# Variants of a nanobody against a Pedobacter cyclic nucleotide-binding protein

The target is a cyclic nucleotide-binding protein from Pedobacter.

Target sequence: MKITETDSRKTRLESILRNEIIPKLEAIMGPIKESCIETLMENCKLKAVIKDQYIEEGGSFEDGNMHYLHSGIARSCYYDPDIDKPIISRIWKKQEVMFDVNSFVNSGIRTEAIQMLEDGELISISYYSLKHILETYPKMLLLLLYLQAEREKHNKFYQHLLKLTVEERVRLYLNDNPTLCNRINKDCIALHLGISRSKFSSAYTLYKQQKDAQTA

Starting nanobody (VHH), numbered sequentially along the chain: EVQLLESGGGLVQPGGSLRLSCAASGFLFEYFSMSWVRQAPGKGPEWVSGIIEVGGATYYADSVKGRFTISRDNSKNTLYLQMNSLRAEDTAVYYCAKPDFWVTSTDDEYRGQGTLVTVSS

In silico complex, binder last:
């Protein structure tokens, strides 16, 4: 029962690690030693998470984790006192790694929270375990470089979106995220794109009309 | 809407060469990594090659290293795959794909309709 469920979780964690995660890492950095894979299996945890659950909250290095989003949707957010509401800096999708490289590298304060927007599953590793793995297997630092480069790419694209008209911003974002409006609250998308709910609604109606005309 | 349109496939003899192209539209091409995925008859998809959006870092499956070269032209929104020294096992439908987070994904939400490459004597 509980032992059987624990063995099933360990088997599932190993399957996801070996069949999904390790191949992605090996494409970046080349072959990974079996001892490193075993250390990852010992230190990573598979977690079921539910809608609205906070999986990261701002705070000290000691409480930080790196998370692989195996399923579900999540958002990164922080509070802006000038606006008195959350700012949604990123919406995360399955197979993405949610990790603040700067707070980890600098042993600094983590400033953003991460909240689930639907039920999901994570593979998580603590900052302390990750630090140990990086000290023992320095080639794994290439993962941190990949994640920082991905963050810079995402931020550059997002900054470009913010320069566009509301209509074009919505069109480009939804073209890249076509199922998102069916899965999460549109208010969340509007906040992420930096536009009011009413302007988002108008732009979304136009977007849908144009999509319908293309399929007619 | 995101569109990916492959071309350049065909019948070629073993040892021959082909150059595949993929015309991309509906997204900011230069901000995204791109990849090629192939699917042989009766088999699952196999990632072939990927290229990062900045400066040409390229990745290849072991089965094609040294024979295939991926490239992109951001001014033309076009992805290329130069395939040399083709072998019978390279026979497949080749898909251009727009990966999200990982350049090596094989289950990309956006891929084209594919172009058939047949390598036979």
């Amino acid at each position: 029962m509980k032992i059987t469920e624990t063995d099933s979780r360990k088997t599932r964690l190993e399957s996801i690690l070996r069949n999904e995660i390790i191949p992605k890492l090996e494409a970046i950095m080349g072959p990974i030693k079996e001892s490193c894979i075993e250390t990852l299996m010992e230190n990573c945890k598979l977690k079921a998470v539910i809608k609205d659950q906070y999986i990261e909250e701002g705070g000290s290095f000691e409480d930080g984790n790196m998370h692989y989003l195996h399923s579900g949707i999540a958002r990164s957010c922080y509070y802006d006192p000038d606006i008195d509401k959350p700012i949604i800096s990123r919406i995360w999708k399955k197979q993405e790694v949610m990790f603040d490289v700067n707070s980890f590298v600098n042993s600094g304060i983590r400033t953003e929270a991460i909240q689930m927007l639907e039920d999901g599953e994570l593979i998580s590793i603590s900052y302390y375990s990750l630090k140990h793995i990086l000290e023992t297997y320095p080639k794994m630092l290439l993962l941190l470089l990949y994640l920082q480069a991905e963050r810079e790419k995402h931020n550059k694209f997002y900054q470009h979106l913010l320069k566009l008209t509301v209509e074009e911003r919505v069109r480009l974002y939804l073209n890249d995220n076509p199922t998102l409006c069916n899965r999460i609250n549109k208010d969340c998308i509007a906040l992420h794109l930096g536009i009011s709910r009413s302007k988002f609604s108008s732009a979304y109606t136009l977007y849908k009309q144009q999509k319908d005309a293309q399929t007619a | 809407e995101v569109q990916l349109l492959e071309s350049g496939g065909g019948l070629v003899q073993p040892g021959g060469s082909l150059r595949l192209s993929c015309a991309a539209s509906g997204f900011l091409f230069e901000y995204f990594s791109m990849s090629w995925v192939r699917q042989a008859p009766g088999k699952g998809p196999e990632w072939v090659s990927g290229i990062i959006e900045v400066g040409g870092a390229t990745y290849y499956a072991d089965s094609v290293k040294g024979r295939f070269t991926i490239s992109r032209d951001n001014s033309k929104n076009t992805l290329y795959l130069q395939m040399n020294s083709l072998r019978a096992e390279d026979t497949a439908v080749y898909y251009c794909a727009k990966p999200d987070f990982w350049v090596t994904s094989t289950d990309d939400e956006y891929r084209g309709q594919g172009t058939l490459v047949t390598v036979s004597s």

All structures and binding effects here are model predictions, and experiments might show otherwise.

## CDR3 and the start of CDR1

Judged against the starting design, D to N at position 100 confers improved predicted binding, and this mutant becomes the incumbent. In the binder's CDR3, D100 forms a salt bridge with target K93, whereas N100 hydrogen-bonds to target E96. A neutral amide may suit this patch of mixed charge better than a carboxylate, which attracts the lysine but repels the glutamate.

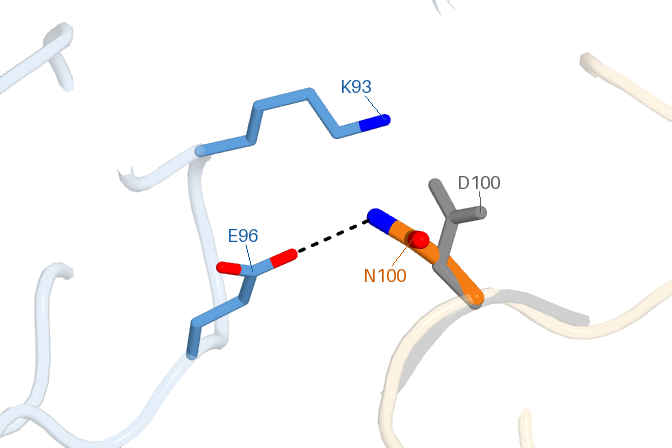
D to N at position 100, with the old side chain in gray, the new one in orange, and target K93 and E96 in blue. Dashes in these pictures mark polar contacts in a single prediction; some don't hold up in repeat predictions, and the text doesn't count them.

Relative to the incumbent, T to F at position 104 greatly weakens the predicted association. T104, in CDR3, rests against A27 on a target helix, and the mutant cannot be placed reliably on the target. The site may lack room for an aromatic ring.

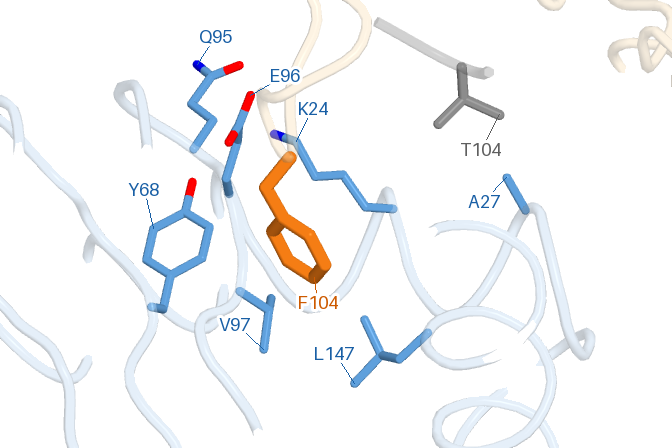
T to F at position 104, overlaid on the incumbent's pose, with target residues including K24, A27 and Q95.

The mutant with L to A at position 28 and F to S at position 101 is predicted to grip the target far less tightly. In the incumbent, L28 of CDR1 lies against target F157, H160 and L172. F101 of CDR3 sits among target E96, V97, L147 and E150, and its backbone hydrogen-bonds to target Y146. No dependable complex emerges for the mutant. Loss of nonpolar surface is a likely cause, although the two substitutions cannot be separated.

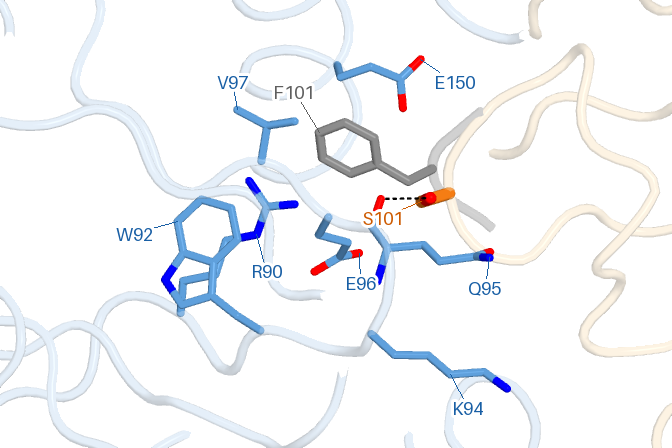
F to S at position 101, with target residues including E96, V97 and E150.

Judged against the incumbent, E to R at position 109 confers diminished binding in the model. E109 of CDR3 only grazes target P178. The arginine makes fuller contact there but brings a positive charge near target K93. Elsewhere, binder S33 and E53 gain polar contacts with target K153, while binder V2 loses contact with target N175. Charge repulsion plausibly outweighs the gains.

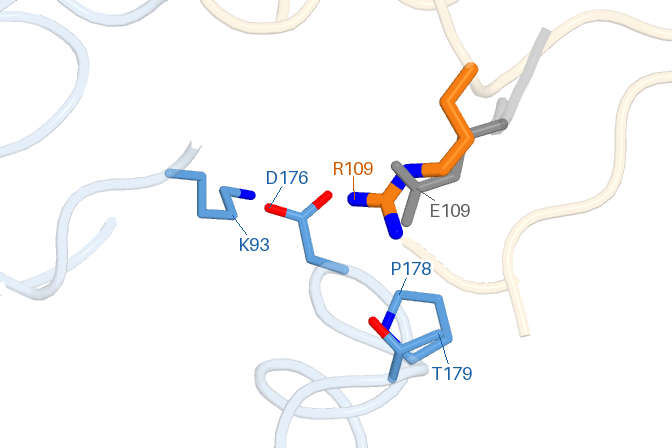
E to R at position 109, with target K93, D176, P178 and T179.

Relative to the incumbent, G to L at position 26 together with S to R at position 105 greatly weakens the computed association. The backbone of G26 in CDR1 hydrogen-bonds to target N175, and S105 in CDR3 brushes target Q95. The mutant's binding mode is uncertain. Leucine may disfavor a backbone shape that glycine allows, or arginine may crowd CDR3, but neither is tested alone.

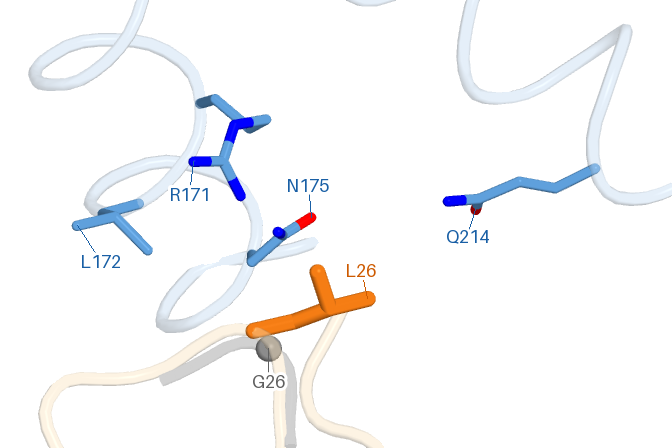
G to L at position 26, with target R171, L172, N175 and Q214.

With F to I at position 101, the binder is expected to grip far less tightly. Isoleucine replaces the ring that lies against target V97, L147 and their acidic neighbors, and the model finds no convincing placement. Hydrophobicity alone therefore seems insufficient: a shorter, β-branched side chain probably cannot fill the space that a flat ring occupies.

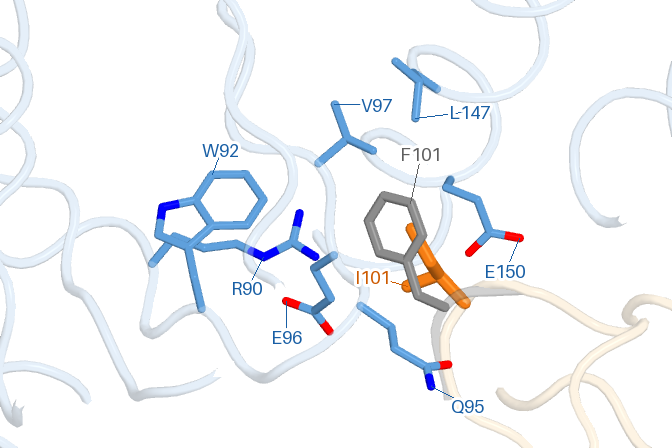
F to I at position 101, with target residues including V97, L147 and E150.

Judged against the incumbent, F to V at position 101 combined with E to R at position 109 confers greatly diminished predicted binding. Valine offers much less surface than the phenylalanine beside target V97 and L147, and the arginine near target P178 is already unfavorable alone. Both may contribute, but there is no trustworthy structure to show how.

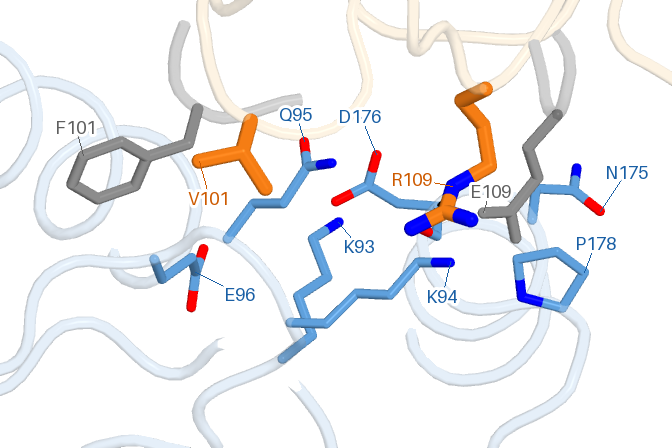
F to V at position 101 and E to R at position 109, with target residues including K93, E96 and P178.

## CDR1 and the middle of CDR3

Relative to the incumbent, S to N at position 33 strengthens the predicted association, and it is carried forward with N100. S33 of CDR1 scarcely reaches target K153, whereas N33 hydrogen-bonds to both Y146 and K153 on one target helix. The longer amide side chain appears to span a gap that serine leaves open.

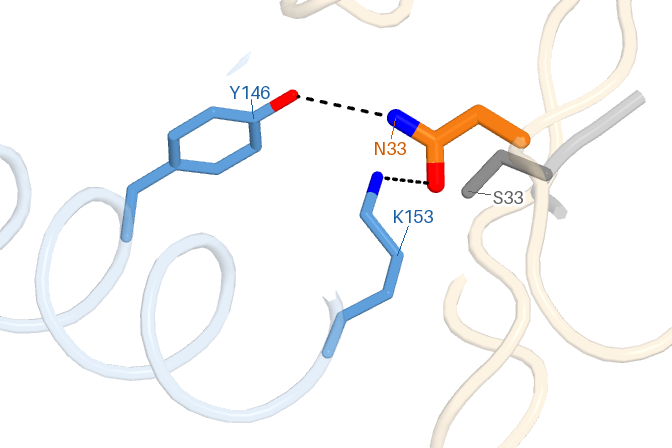
S to N at position 33, with target Y146 and K153.

The mutant with N to D at position 100 and F to L at position 101 grips far less tightly in the model. It gives up the amide that bonds to target E96 and the ring beside target V97 and L147, and its placement is unresolved. Aspartate has already ranked below asparagine at position 100, so leucine cannot take all the blame, though it may be a poor stand-in for the ring.

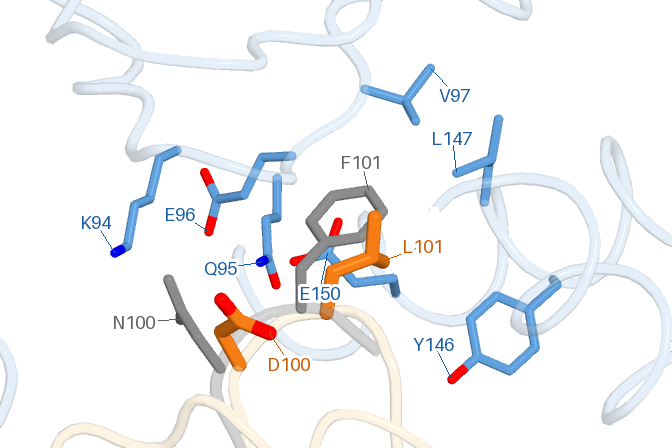
N to D at position 100 and F to L at position 101, with target residues including E96, V97 and L147.

Judged against the incumbent, G to R at position 26 with D to L at position 107 confers greatly diminished computed binding. Binder G26 makes its backbone bond to target N175, while D107 of CDR3 touches target K94 and Q95 and forms a salt bridge with that lysine. The mutant yields no reliable complex. Leucine cannot keep the salt bridge, and replacing glycine may strain CDR1; either could account for the loss.

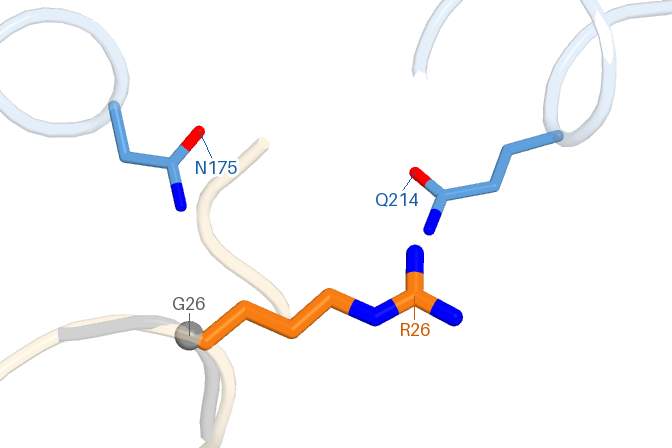
G to R at position 26, overlaid on the incumbent's pose, with target N175 and Q214.

Relative to the incumbent, which now carries N33, T to F at position 104 greatly weakens the modelled association. The threonine here makes only glancing contact with target K24 and A27, yet the mutant again has no well-defined bound position. Light contact apparently does not guarantee space for a large side chain.

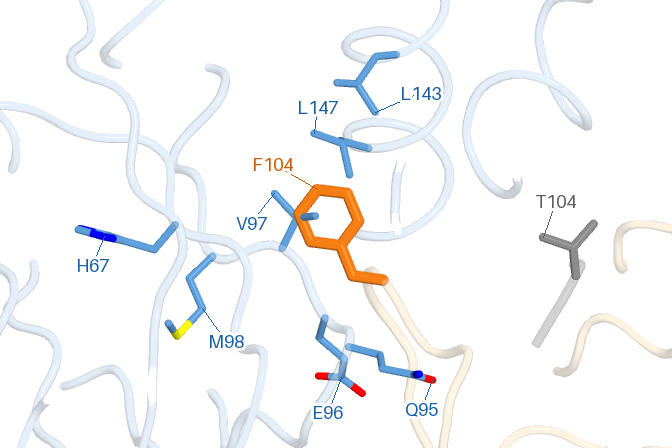
T to F at position 104, overlaid on the incumbent's pose, with target residues including Q95, V97 and L143.

With N to E at position 100, the binder is predicted to grip less tightly. The hydrogen bond to target E96 gives way to a salt bridge with target K93, and binder W102 gains contact with target Q95. However, the new carboxylate lies close to that of E96. Both acidic residues bridge to K93 and both rank below asparagine, suggesting that negative charge costs more here than the bridge returns.

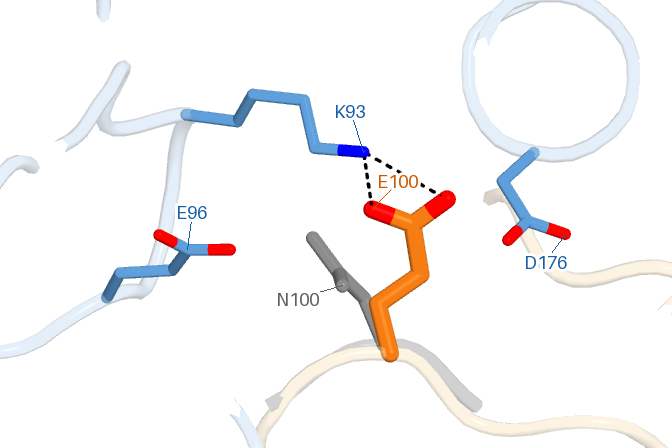
N to E at position 100, with target K93, E96 and D176.

## CDR2 and the neighboring loops

Judged against the incumbent, Y to S at position 59 confers greatly diminished predicted binding. Y59 of CDR2 leans on I28 in a target helix, and the serine mutant cannot be positioned with confidence. Serine is probably too short and polar to cover this hydrophobic side chain.

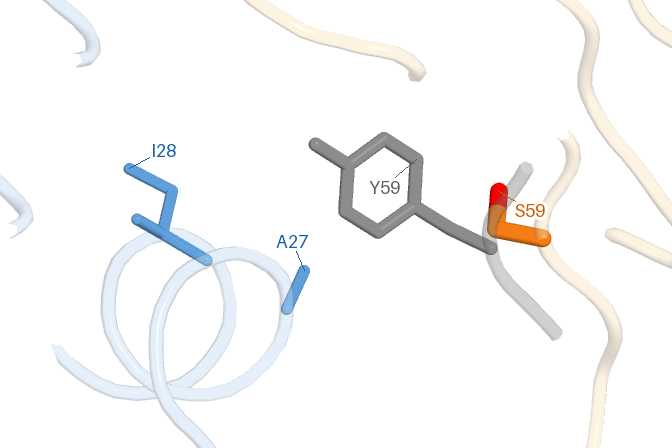
Y to S at position 59, with target A27 and I28.

Relative to the incumbent, Y to R at position 59 greatly weakens the expected association. The ring against target I28 is again removed, and no credible complex results. Since a long, charged side chain fares badly as well as a short, polar one, the site seems to need tyrosine's broad nonpolar face more than mere reach.

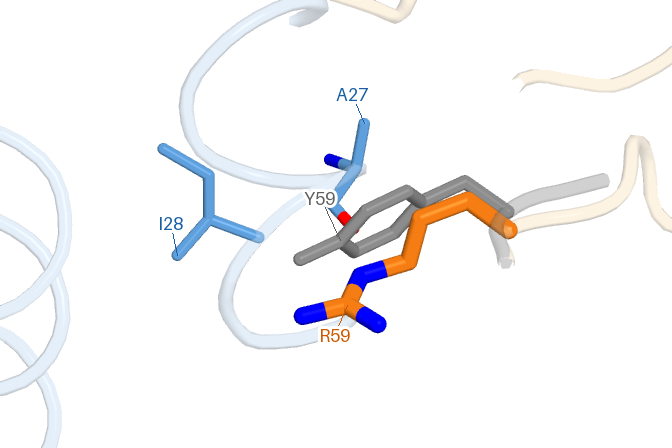
Y to R at position 59, with target A27 and I28.

The mutant with F to S at position 32 and I to L at position 52 is predicted to grip far more tightly, and it becomes the incumbent. In CDR1, F32 lies against target F157 and D176, whereas S32 only skims target K153. In CDR2, L52 settles against target Y146, which I52 hardly reaches.

Elsewhere, binder N33 gains packing against target K153, binder E53 forms a salt bridge with target K156, and the backbone of binder E1 hydrogen-bonds to target Q214. The bridge from binder D107 to target K94 is lost. These scattered changes suggest that the binder reseats along the helix bearing Y146 and K156, but neither substitution can be credited alone.

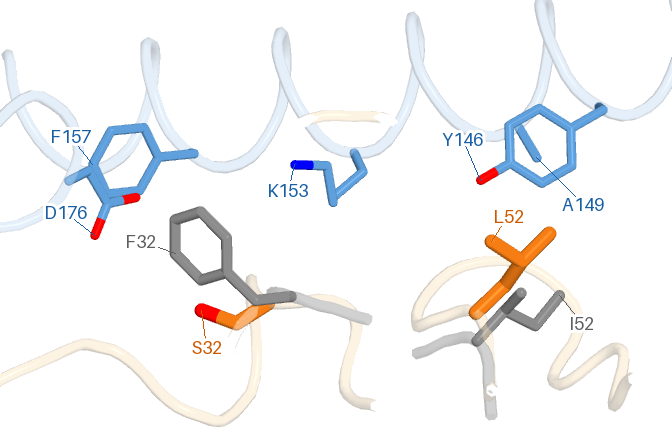
F to S at position 32 and I to L at position 52, with target Y146, A149, K153, F157 and D176.

Judged against the incumbent, L to R at position 28 with F to Y at position 101 confers greatly diminished predicted binding. Binder R28 still touches target H160 and L172 and hydrogen-bonds to the histidine, but it loses leucine's contact with target F157. Binder Y101 retains the phenylalanine's contacts and adds a hydrogen bond to the backbone of target V97. Meanwhile, binder L52 loses contact with target Y146, and binder V54 with target A149 and E152. The new hydrogen bonds seem not to repay the lost packing, though which substitution is responsible remains unknown.

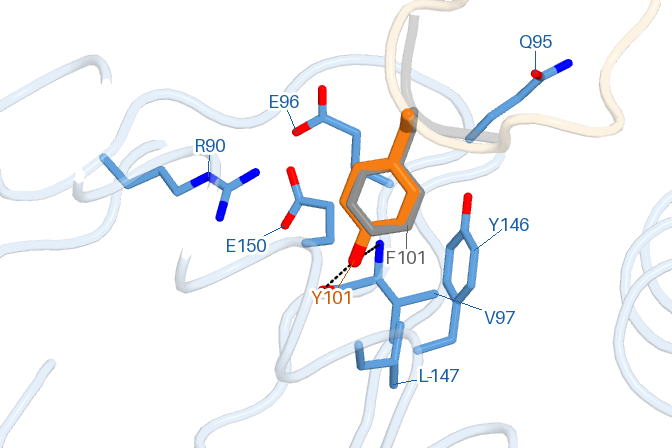
F to Y at position 101, with target residues including V97, Y146 and L147.

## The interface as a whole

The best design carries F to S at position 32, S to N at position 33, I to L at position 52 and D to N at position 100. Its predicted binding is far better than that of the starting design, and its interface is modelled with confidence.

Final sequence: EVQLLESGGGLVQPGGSLRLSCAASGFLFEYSNMSWVRQAPGKGPEWVSGILEVGGATYYADSVKGRFTISRDNSKNTLYLQMNSLRAEDTAVYYCAKPNFWVTSTDDEYRGQGTLVTVSS

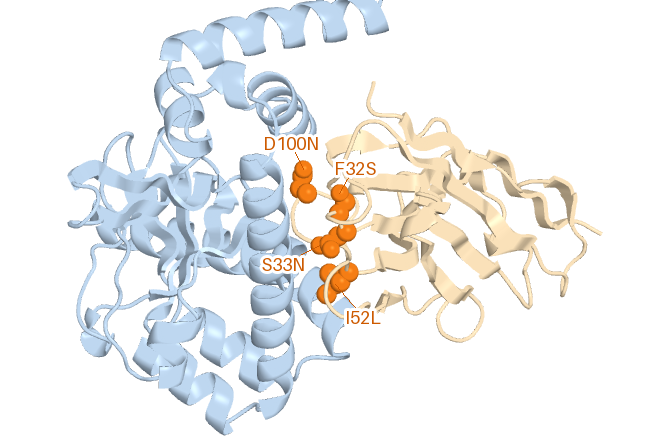
The whole final complex, with the target in pale blue, the binder in pale orange and the side chains that differ from the start as orange spheres.

The predictions favor a binder that sets aromatic side chains against the target's nonpolar patches. Binder F101 lies between the target strand bearing V97 and the helix bearing L147, and binder Y59 covers target I28 and Y146. Every mutant that replaces either ranks far lower, although at position 101 only isoleucine is tested alone. Binder W102 contacts a broad surface including target I28, V97, L143 and Y146, while binder L28 and Y31 cover target F157 and H160. The roles of W102 and Y31 are inferred from structure only, and L28 is changed only alongside F101.

Around this core, the predictions favor neutral amides at binder positions 33 and 100, although the hydrogen bonds seen on their introduction are not evident in the final complex. They also favor a small S32 paired with a nonpolar L52 against target Y146. Salt bridges from binder E53 to target K156 and from binder K98 to target D176 complement the packing.

The changes to avoid, by the same predictions, are an acid at binder position 100, arginine at 109, a bulky ring at 104 and loss of the ring at 59 or 101. Glycine is the cautious choice at position 26, since both paired substitutions that replace it sharply reduce predicted binding.